# A nanobody against CheW, swap by swap

A glutamate sits on a strand of CheW, just past a helical stretch bearing an isoleucine and a leucine, so the site offers a negative charge close to hydrophobic side chains. CheW, a coupling protein in bacterial chemotaxis, comes here from Hippea, and the binder is a nanobody. All the structures and binding effects that follow come from computation rather than measurement.

Target sequence: MTAQNVDLFDKSLALNEDLEEEIAKKSQKSNAIIMKDEYEQVVGFILNQELFGVDILDVEEIIKPVDYTFVPNTKPFVLGVINLRGKIIPIVDLRVKFSFKIKPISADTRIIIISHEEYNVGFVVDKIEKVYYIEKKNIEPTPPNIPPSIEKYVKGVGKMPKNIITLLNIEELLHEGGSLYSKSLSKPAEVENG

Starting nanobody: QVQLAESGGGLVQPGGSLRLSCSASGGSLSLAIMGWYRQAPGKQRELVASIVMVLDGDTNYADSVKGRFTISRDNVEKRVYLEMNNLKPEDTAVYYCNARRSSTEYWGQGTQVTVSS

Computed backbone of the complex, before any changes:
């Protein structure tokens, strides 16, 4: 058995027939045609040591943490805003929103920029994993033991051979978190300053 | 509105090479998945290659082109490329750029690739 992962990056070797053949064999799994009617493609990420996923079609980009500008009178899970190429994007800490333990920024910390319809938001996550391909038949309804703090944001659970991934409902996340401001008696906008 | 523009098609001899380019313009949304489809006369449009526009850029290829075609991306310029090597007469088709974001799918006008002696 050959050590395929190391030799594929050796640029000092002229690509010869044997090396090209090994690269083609290693890429066969990744070169498979993905049947869009049978699979969900999700970006997997870690929060509180658990694997979550969001639909790749809603992910605009993934960036390293940057300094954000604090905005007063926002909900506790709103860390602030950033200016990303002229667009003001609120940054939400999903660990706070889901009532998980907050960990310090680390080398693995990332911000997932979500774009869905007219809304943009950045979610702070502990670590980005990879794109997962999940057969739709292996997506099951939200199990009853899901913590109440996240239950309404879960659209299902994907079962994979070695992993279980909790799939998030972006529309619910955006609608519920669409109000970035703390409620004061829950009715300031309805009263219109009166 | 997002618009896709293909270039790089043409006439080439069997065994030759071509490089297709697709640029995205218009609209404020980034694209999540981009790729190439092709349609030969009298046949249905088929996927040739696709690439994820985030993370490591996972790629997928039709079996008929694997090892001969390579898709790549430039996220800064919002472009994708299809390097086509060892071209065969059966690769003759109109090649269309495709892009997806949320529930929306975008198509280019297509560029003709003809492999003929």

Numbering runs sequentially along each chain, with no antibody scheme. At the start, binder S30 in CDR1 hydrogen-bonds to the backbone of that glutamate, target E60. Binder A32, I33 and R100 rest against target L57. In CDR2, V52 and V54 cover target I56, while L55 nestles among target V43, I62, I128 and K130. In CDR3, R101 and S102 hydrogen-bond along target L57 to V59. Each mutant is built on, and compared with, the best design so far: the reference.

## L to N at position 29, V to L at position 54

Within the binder, these swaps increase predicted affinity. L29 only grazes the target, whereas N29 hydrogen-bonds to target K87 and S115. The longer L54 keeps target I56 and reaches V59, and as the pose shifts, binder R101 gains a salt bridge to target E60. Either swap could be responsible, and both enter the reference.

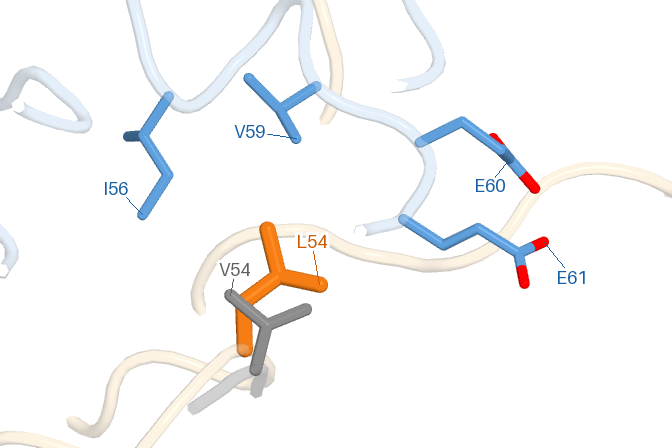
V to L at position 54 near target I56 and V59, with the old binder laid onto the new pose, the old side chain gray, the new orange and target residues blue. Here and below, any dashes link polar atoms that lie close in one sampled model; the description keeps to bonds found in a majority of the models.

## A to G at position 32, R to S at position 100, S to K at position 102

The binder takes G32, S100 and K102, and what follows is a large predicted impairment. No convincing pose emerges, so we can only reason from the old contacts. Shortening A32 and R100 probably uncovers target L57, and lysine may disturb the backbone pairing between binder S102 and that same leucine.

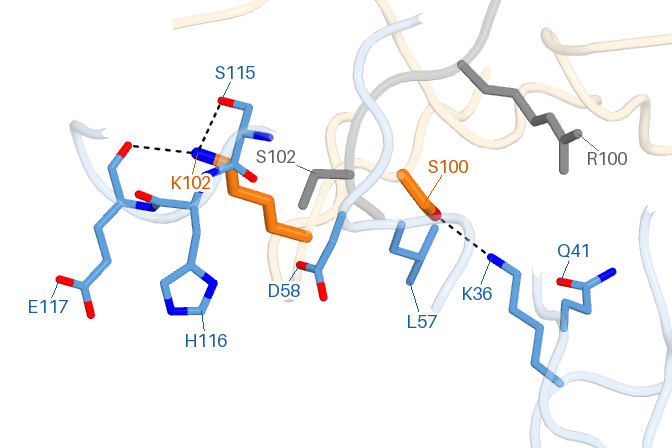
S to K at position 102 and R to S at position 100, near target K36, L57 and D58.

## N to T at position 29, S to N at position 30, L to N at position 54

The predicted outlook for this mutant is strongly negative, and it cannot be placed reliably. The swaps put at risk hydrogen bonds to target K87, S115 and E60, and introduce a polar amide where leucine covers target I56 and V59.

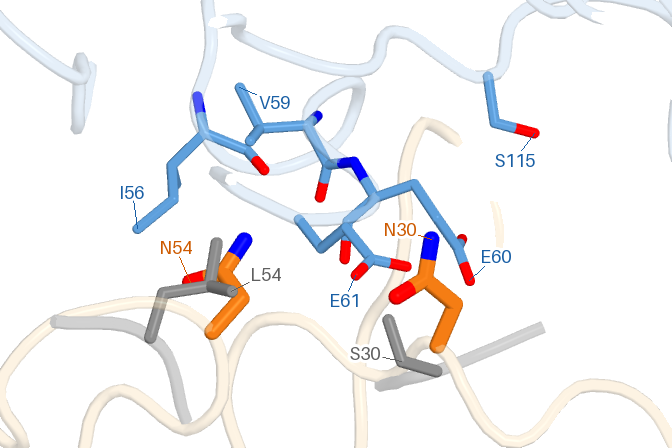
L to N at position 54 and S to N at position 30, laid onto the reference pose near target I56, V59 and E60.

## V to R at position 52, R to Y at position 100

Binding-wise, the R52/Y100 mutant is predicted to be severely impaired. Its position on CheW is uncertain. A long, charged arginine seems a poor substitute for valine against target I56, and a rigid ring may not follow target L57 as the flexible binder R100 does.

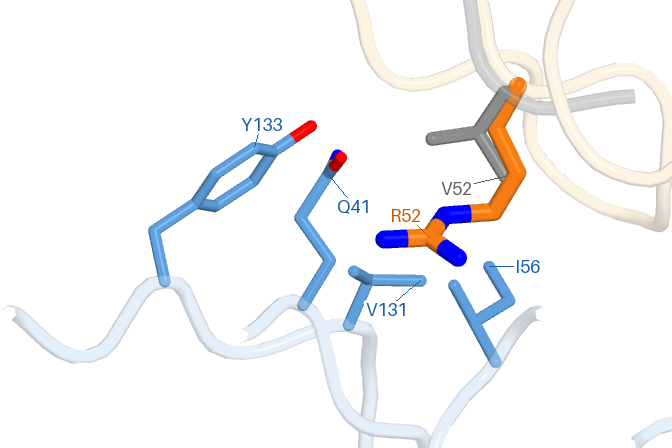
V to R at position 52, laid onto the reference pose near target Q41, I56, V131 and Y133.

## N to R at position 29, L to R at position 54, R to L at position 101

These swaps sharply decrease computed affinity and leave no dependable pose. The chemistry looks inverted: binder R54 brings charge to the hydrophobic target I56 and V59, while binder L101 cannot form the salt bridge to target E60. Binder R29 may also be repelled by target K87.

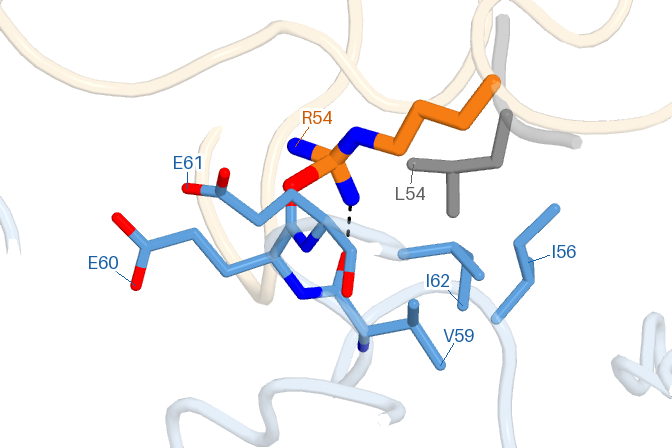
L to R at position 54, near target I56, V59 and I62.

## N to F at position 29, A to P at position 32, T to D at position 104

The binder takes F29, P32 and D104, and a large predicted enhancement follows. P32 touches target I56 as well as the L57 that alanine reaches, and its ring may stiffen CDR1. F29 gives up asparagine's hydrogen bonds, and position 104 has no lasting contact before or after.

In the shifted pose, the backbone of binder S28 bonds to target K87, binder S30 settles against target E60, and binder R101 trades its bonds to the target backbone for one to S115. Proline is a tempting explanation, but nothing isolates it. All three swaps enter the reference.

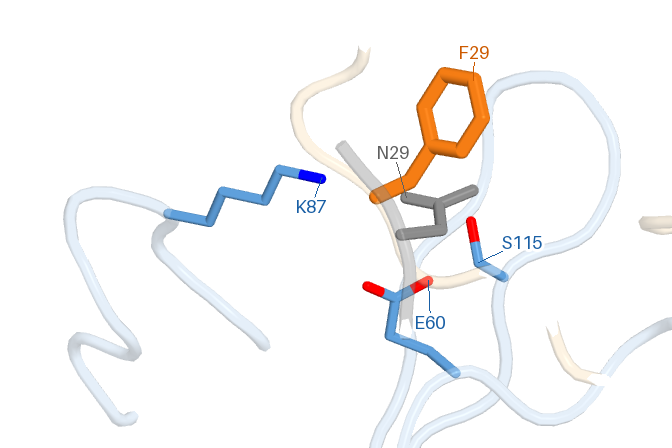
N to F at position 29, near target E60, K87 and S115.

## S to A at position 30, L to A at position 55

With these alanines, the predicted outlook is strongly negative. A30 still bonds to target E60 through its backbone but lacks the hydroxyl that supplies serine's other bonds. A55 falls away from target I62, I128 and K130. Either the polar or the hydrophobic loss could be costly.

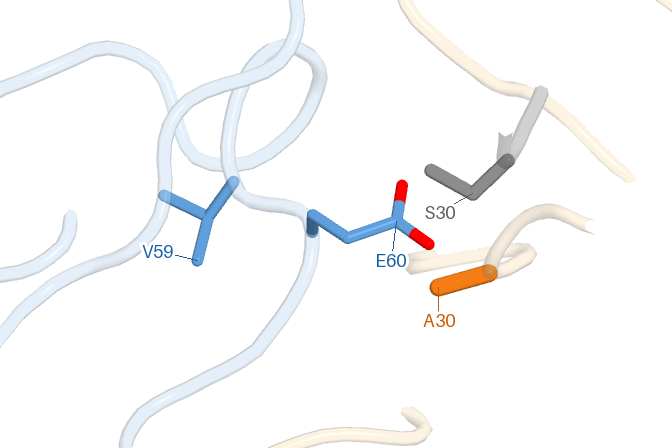
S to A at position 30, near target V59 and E60.

## S to W at position 28, L to F at position 54

The W28/F54 mutant is impaired in modelled binding. F54 reaches further than leucine, adding target V43 and I62, but the pose moves and binder L55 exchanges target I128 for V43. W28 also loses the backbone bond to target K87. The ring's extra packing may come at its neighbour's expense.

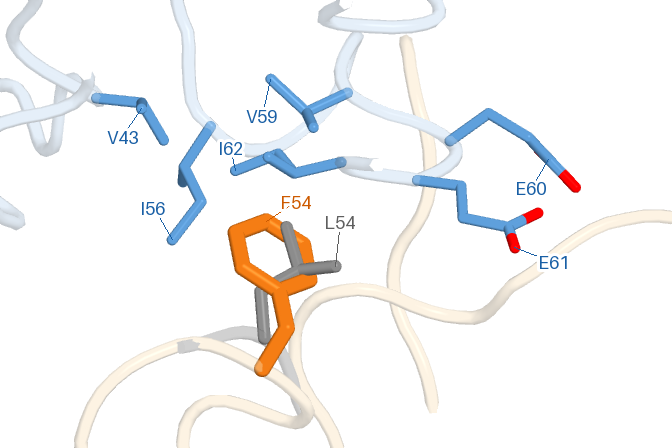
L to F at position 54, near target V43, I56, V59 and I62.

## P to Y at position 32, L to Y at position 54, S to W at position 102

These aromatic swaps greatly decrease predicted affinity, and no clear pose remains. The residues they replace all lie against target I56, L57 or V59, so crowding along that stretch is a reasonable guess.

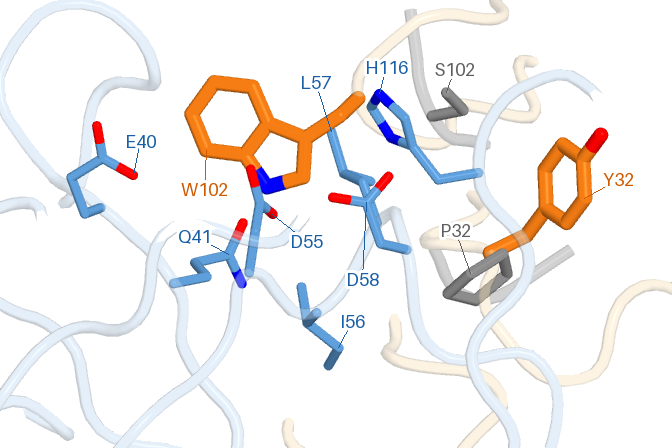
S to W at position 102 and P to Y at position 32, laid onto the reference pose near target I56, L57 and D58.

## S to G at position 102, S to T at position 103

The binder takes G102 and T103, with essentially no net effect on predicted binding. Although the pose moves, G102 keeps the backbone pairing with target L57, which needs no side chain. Neither residue at 103 engages the target steadily. The reference stays.

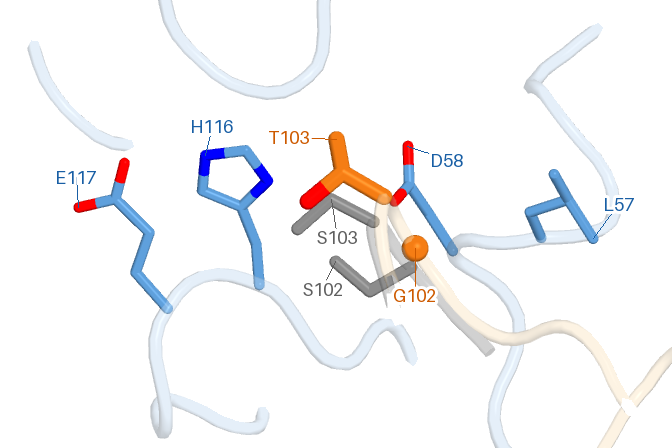
S to G at position 102 and S to T at position 103, near target L57, D58, H116 and E117.

## S to R at position 30, L to F at position 54

The computed outlook for this pair is strongly negative. R30 still lies against target E60, but it loses serine's hydrogen bonds and approaches the like-charged target R85. F54 again adds target V43 and I62, while binder P32 slips off target I56 and binder L55 off target K130. An opposite charge apparently does not replace a well-placed hydroxyl, though F54 may share the blame.

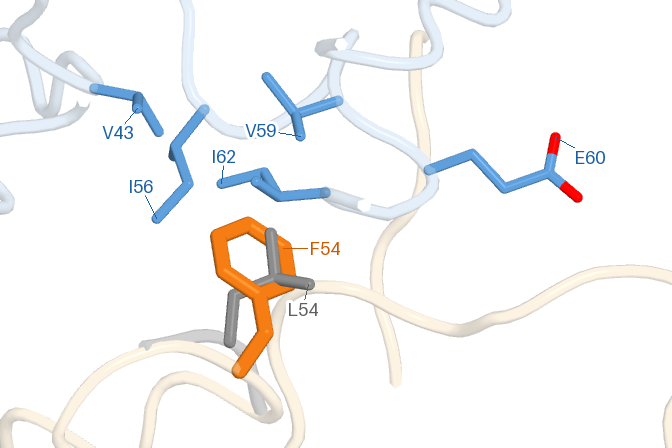
L to F at position 54 near target V43, I56, V59 and I62, with the old binder laid onto the new pose.

## F to H at position 29, L to G at position 55, T to V at position 59

Binding-wise, this mutant is predicted to be much impaired. H29 gains hydrogen bonds to target E60 and S115, those of binder S30 and R101 rearrange, and binder position 59 remains without steady contact. Glycine, however, abandons target I62, I128 and K130. As with alanine at 55, losing the leucine is a likely cost.

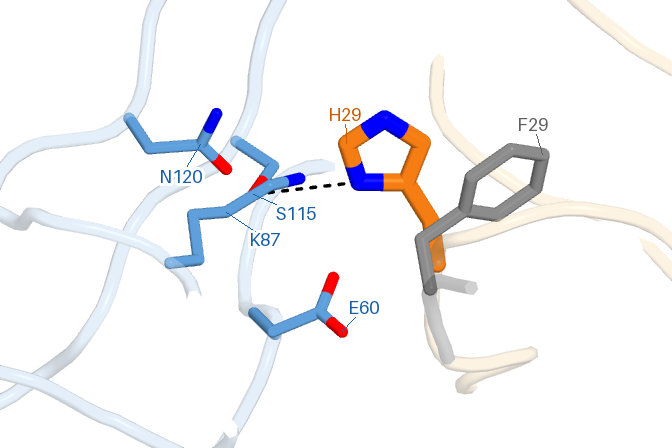
F to H at position 29, near target E60, K87 and S115.

## P to Y at position 32, R to Y at position 100

These tyrosines decrease expected affinity steeply, with no trustworthy pose. In the reference, P32 fits against target I56 and L57, and R100 lies along target K36 and L57. Removing arginine's charge from beside that lysine might seem helpful, but the rings probably fit poorly around target L57.

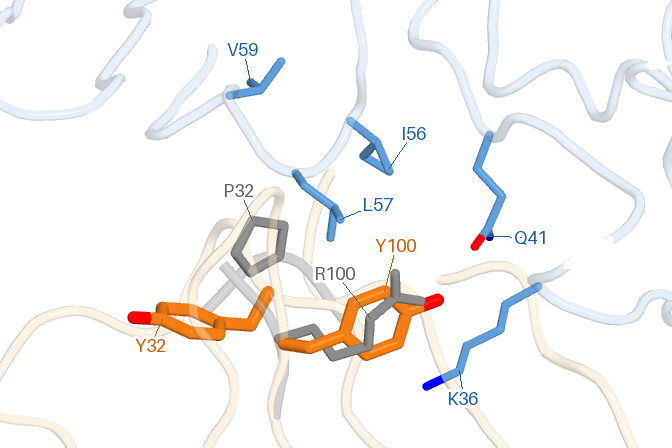
R to Y at position 100 and P to Y at position 32, laid onto the reference pose near target K36, I56 and L57.

## V to W at position 52, L to V at position 54

The binder takes W52 and V54, and the predicted result is a large impairment. W52 keeps target I56, adds V131 and Y133, and hydrogen-bonds to target Q41. Meanwhile V54 loses target V59, binder L55 loses target I128 and K130, and the backbone of binder S30 releases target E60. Tryptophan may lever the binder out of place, with the shorter valine compounding the loss.

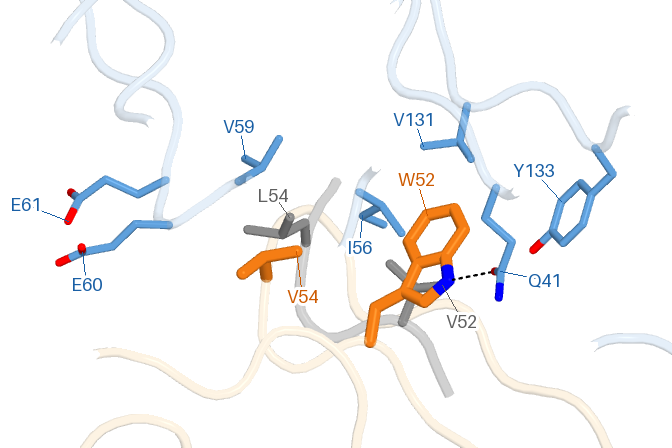
V to W at position 52 and L to V at position 54, near target Q41, I56, V59, V131 and Y133.

## F to V at position 29, S to N at position 102

The predicted outlook here is about neutral. N102 keeps the backbone pairing and adds hydrogen bonds to target D58 and the backbones of target L57 and S115. V29, like phenylalanine, only brushes the target, but binder S28 loses its bond to target K87. Gain and loss may cancel, and neither swap is kept.

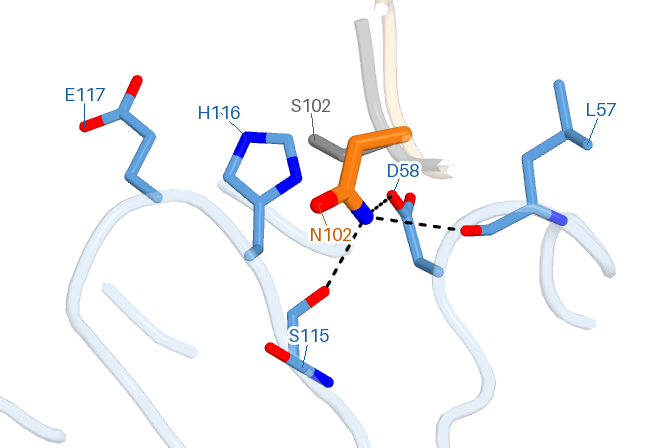
S to N at position 102, near target L57, D58 and S115.

## S to D at position 28, S to N at position 102

Binding-wise, the D28/N102 mutant is predicted to be improved. N102 makes the same added bonds, and this time the backbone bond from binder position 28 to target K87 survives. Aspartate's charge may also suit that lysine, although no salt bridge appears. Asparagine plausibly pays off when CDR1 keeps its hold. Both swaps enter the reference.

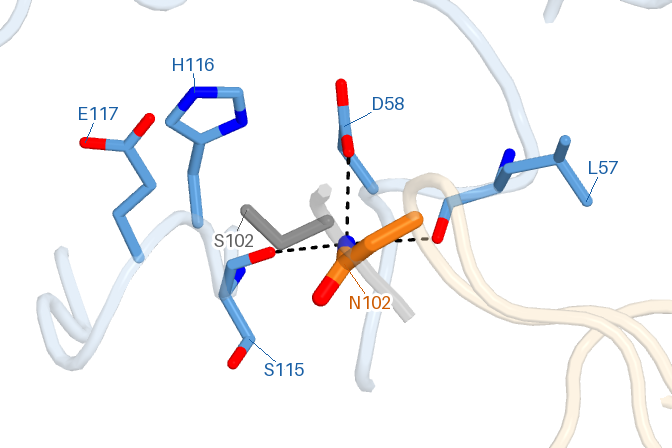
S to N at position 102, with target L57, D58, S115, H116 and E117.

## F to N at position 29, S to N at position 30

These asparagines decrease predicted affinity. N29 finds no steady partner, and N30 still bonds to target E60 but loses the bonds involving either backbone. In the shifted pose, binder D28 leaves target K87 and nears the like-charged E60, while binder R101 loses its links to target E60 and S115. A slightly larger residue at 30 may unsettle this whole polar network.

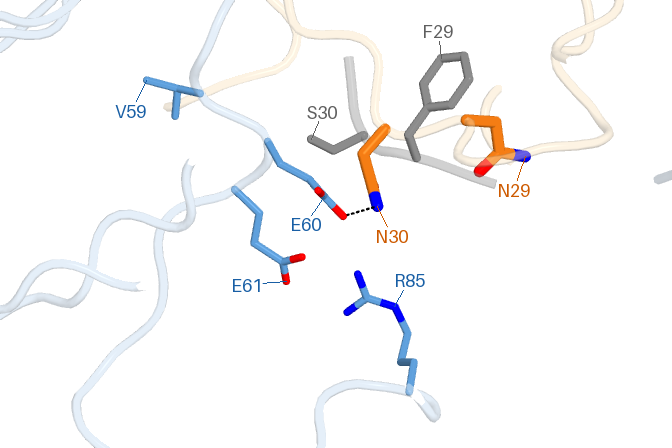
S to N at position 30 and F to N at position 29, near target V59, E60 and R85.

## D to K at position 58, R to H at position 100

The binder takes K58 and H100, and a large computed impairment follows. K58 rests on target Y133, which the binder's D58 only skims, and H100 touches target K36 and L57 just as arginine does. The contacts do not explain this loss.

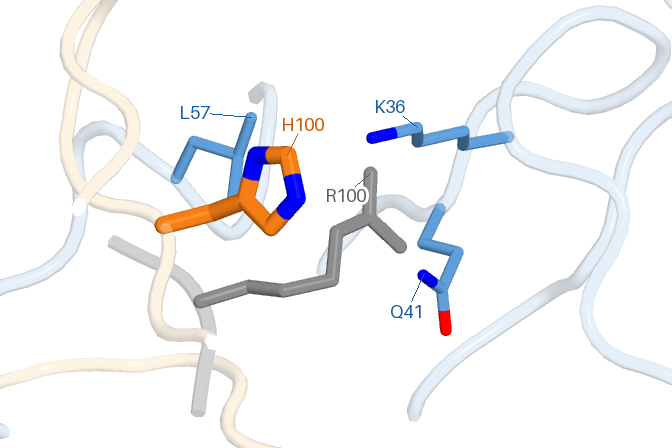
R to H at position 100, near target K36, Q41 and L57.

## What CheW wants from a binder

The best design is the D28/N102 mutant, which also carries F29, P32, L54 and D104. It is predicted to bind far better than the starting nanobody, with a confidently modelled interface.

Final sequence: QVQLAESGGGLVQPGGSLRLSCSASGGDFSLPIMGWYRQAPGKQRELVASIVMLLDGDTNYADSVKGRFTISRDNVEKRVYLEMNNLKPEDTAVYYCNARRNSDEYWGQGTQVTVSS

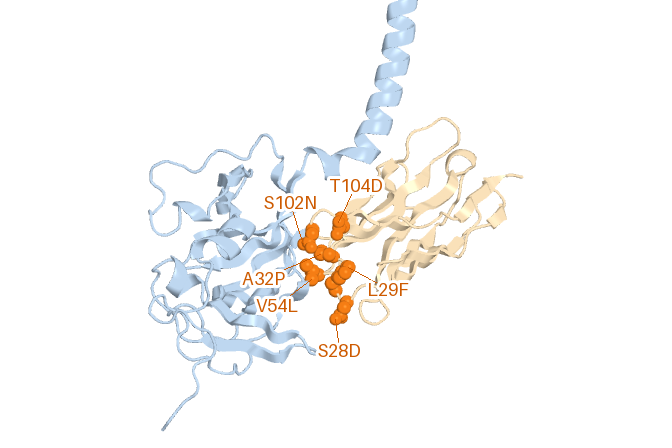
The whole final complex, with the target pale blue, the binder pale orange and side chains that differ from the start as orange spheres.

Since the swaps always come in groups, preferences at single positions are inferences. The predictions favor compact hydrophobic residues over target I56, L57 and V59, supplied by binder P32, I33, V52 and L54. They also favor leucine at 55 against target I62, I128 and K130, and arginine at 100 along target K36 and L57.

Around that core, they favor precise polar contacts: binder S30 and R101 holding target E60, the backbone of binder D28 meeting target K87, and binder N102 linking target L57, D58 and S115. Binder E105 adds a salt bridge to target K36, while framework L47 and N60 meet target A32 and Y133, respectively. Binder position 29 seems to need little direct contact.

The predictions disfavor mutants that shrink L55, replace S30 or R100, put charge against the hydrophobic patch, or bring aromatic rings to binder positions 32, 52 or 54. Extra contacts from a bulkier side chain are not expected to help when they pull L55 or S30 away from their partners.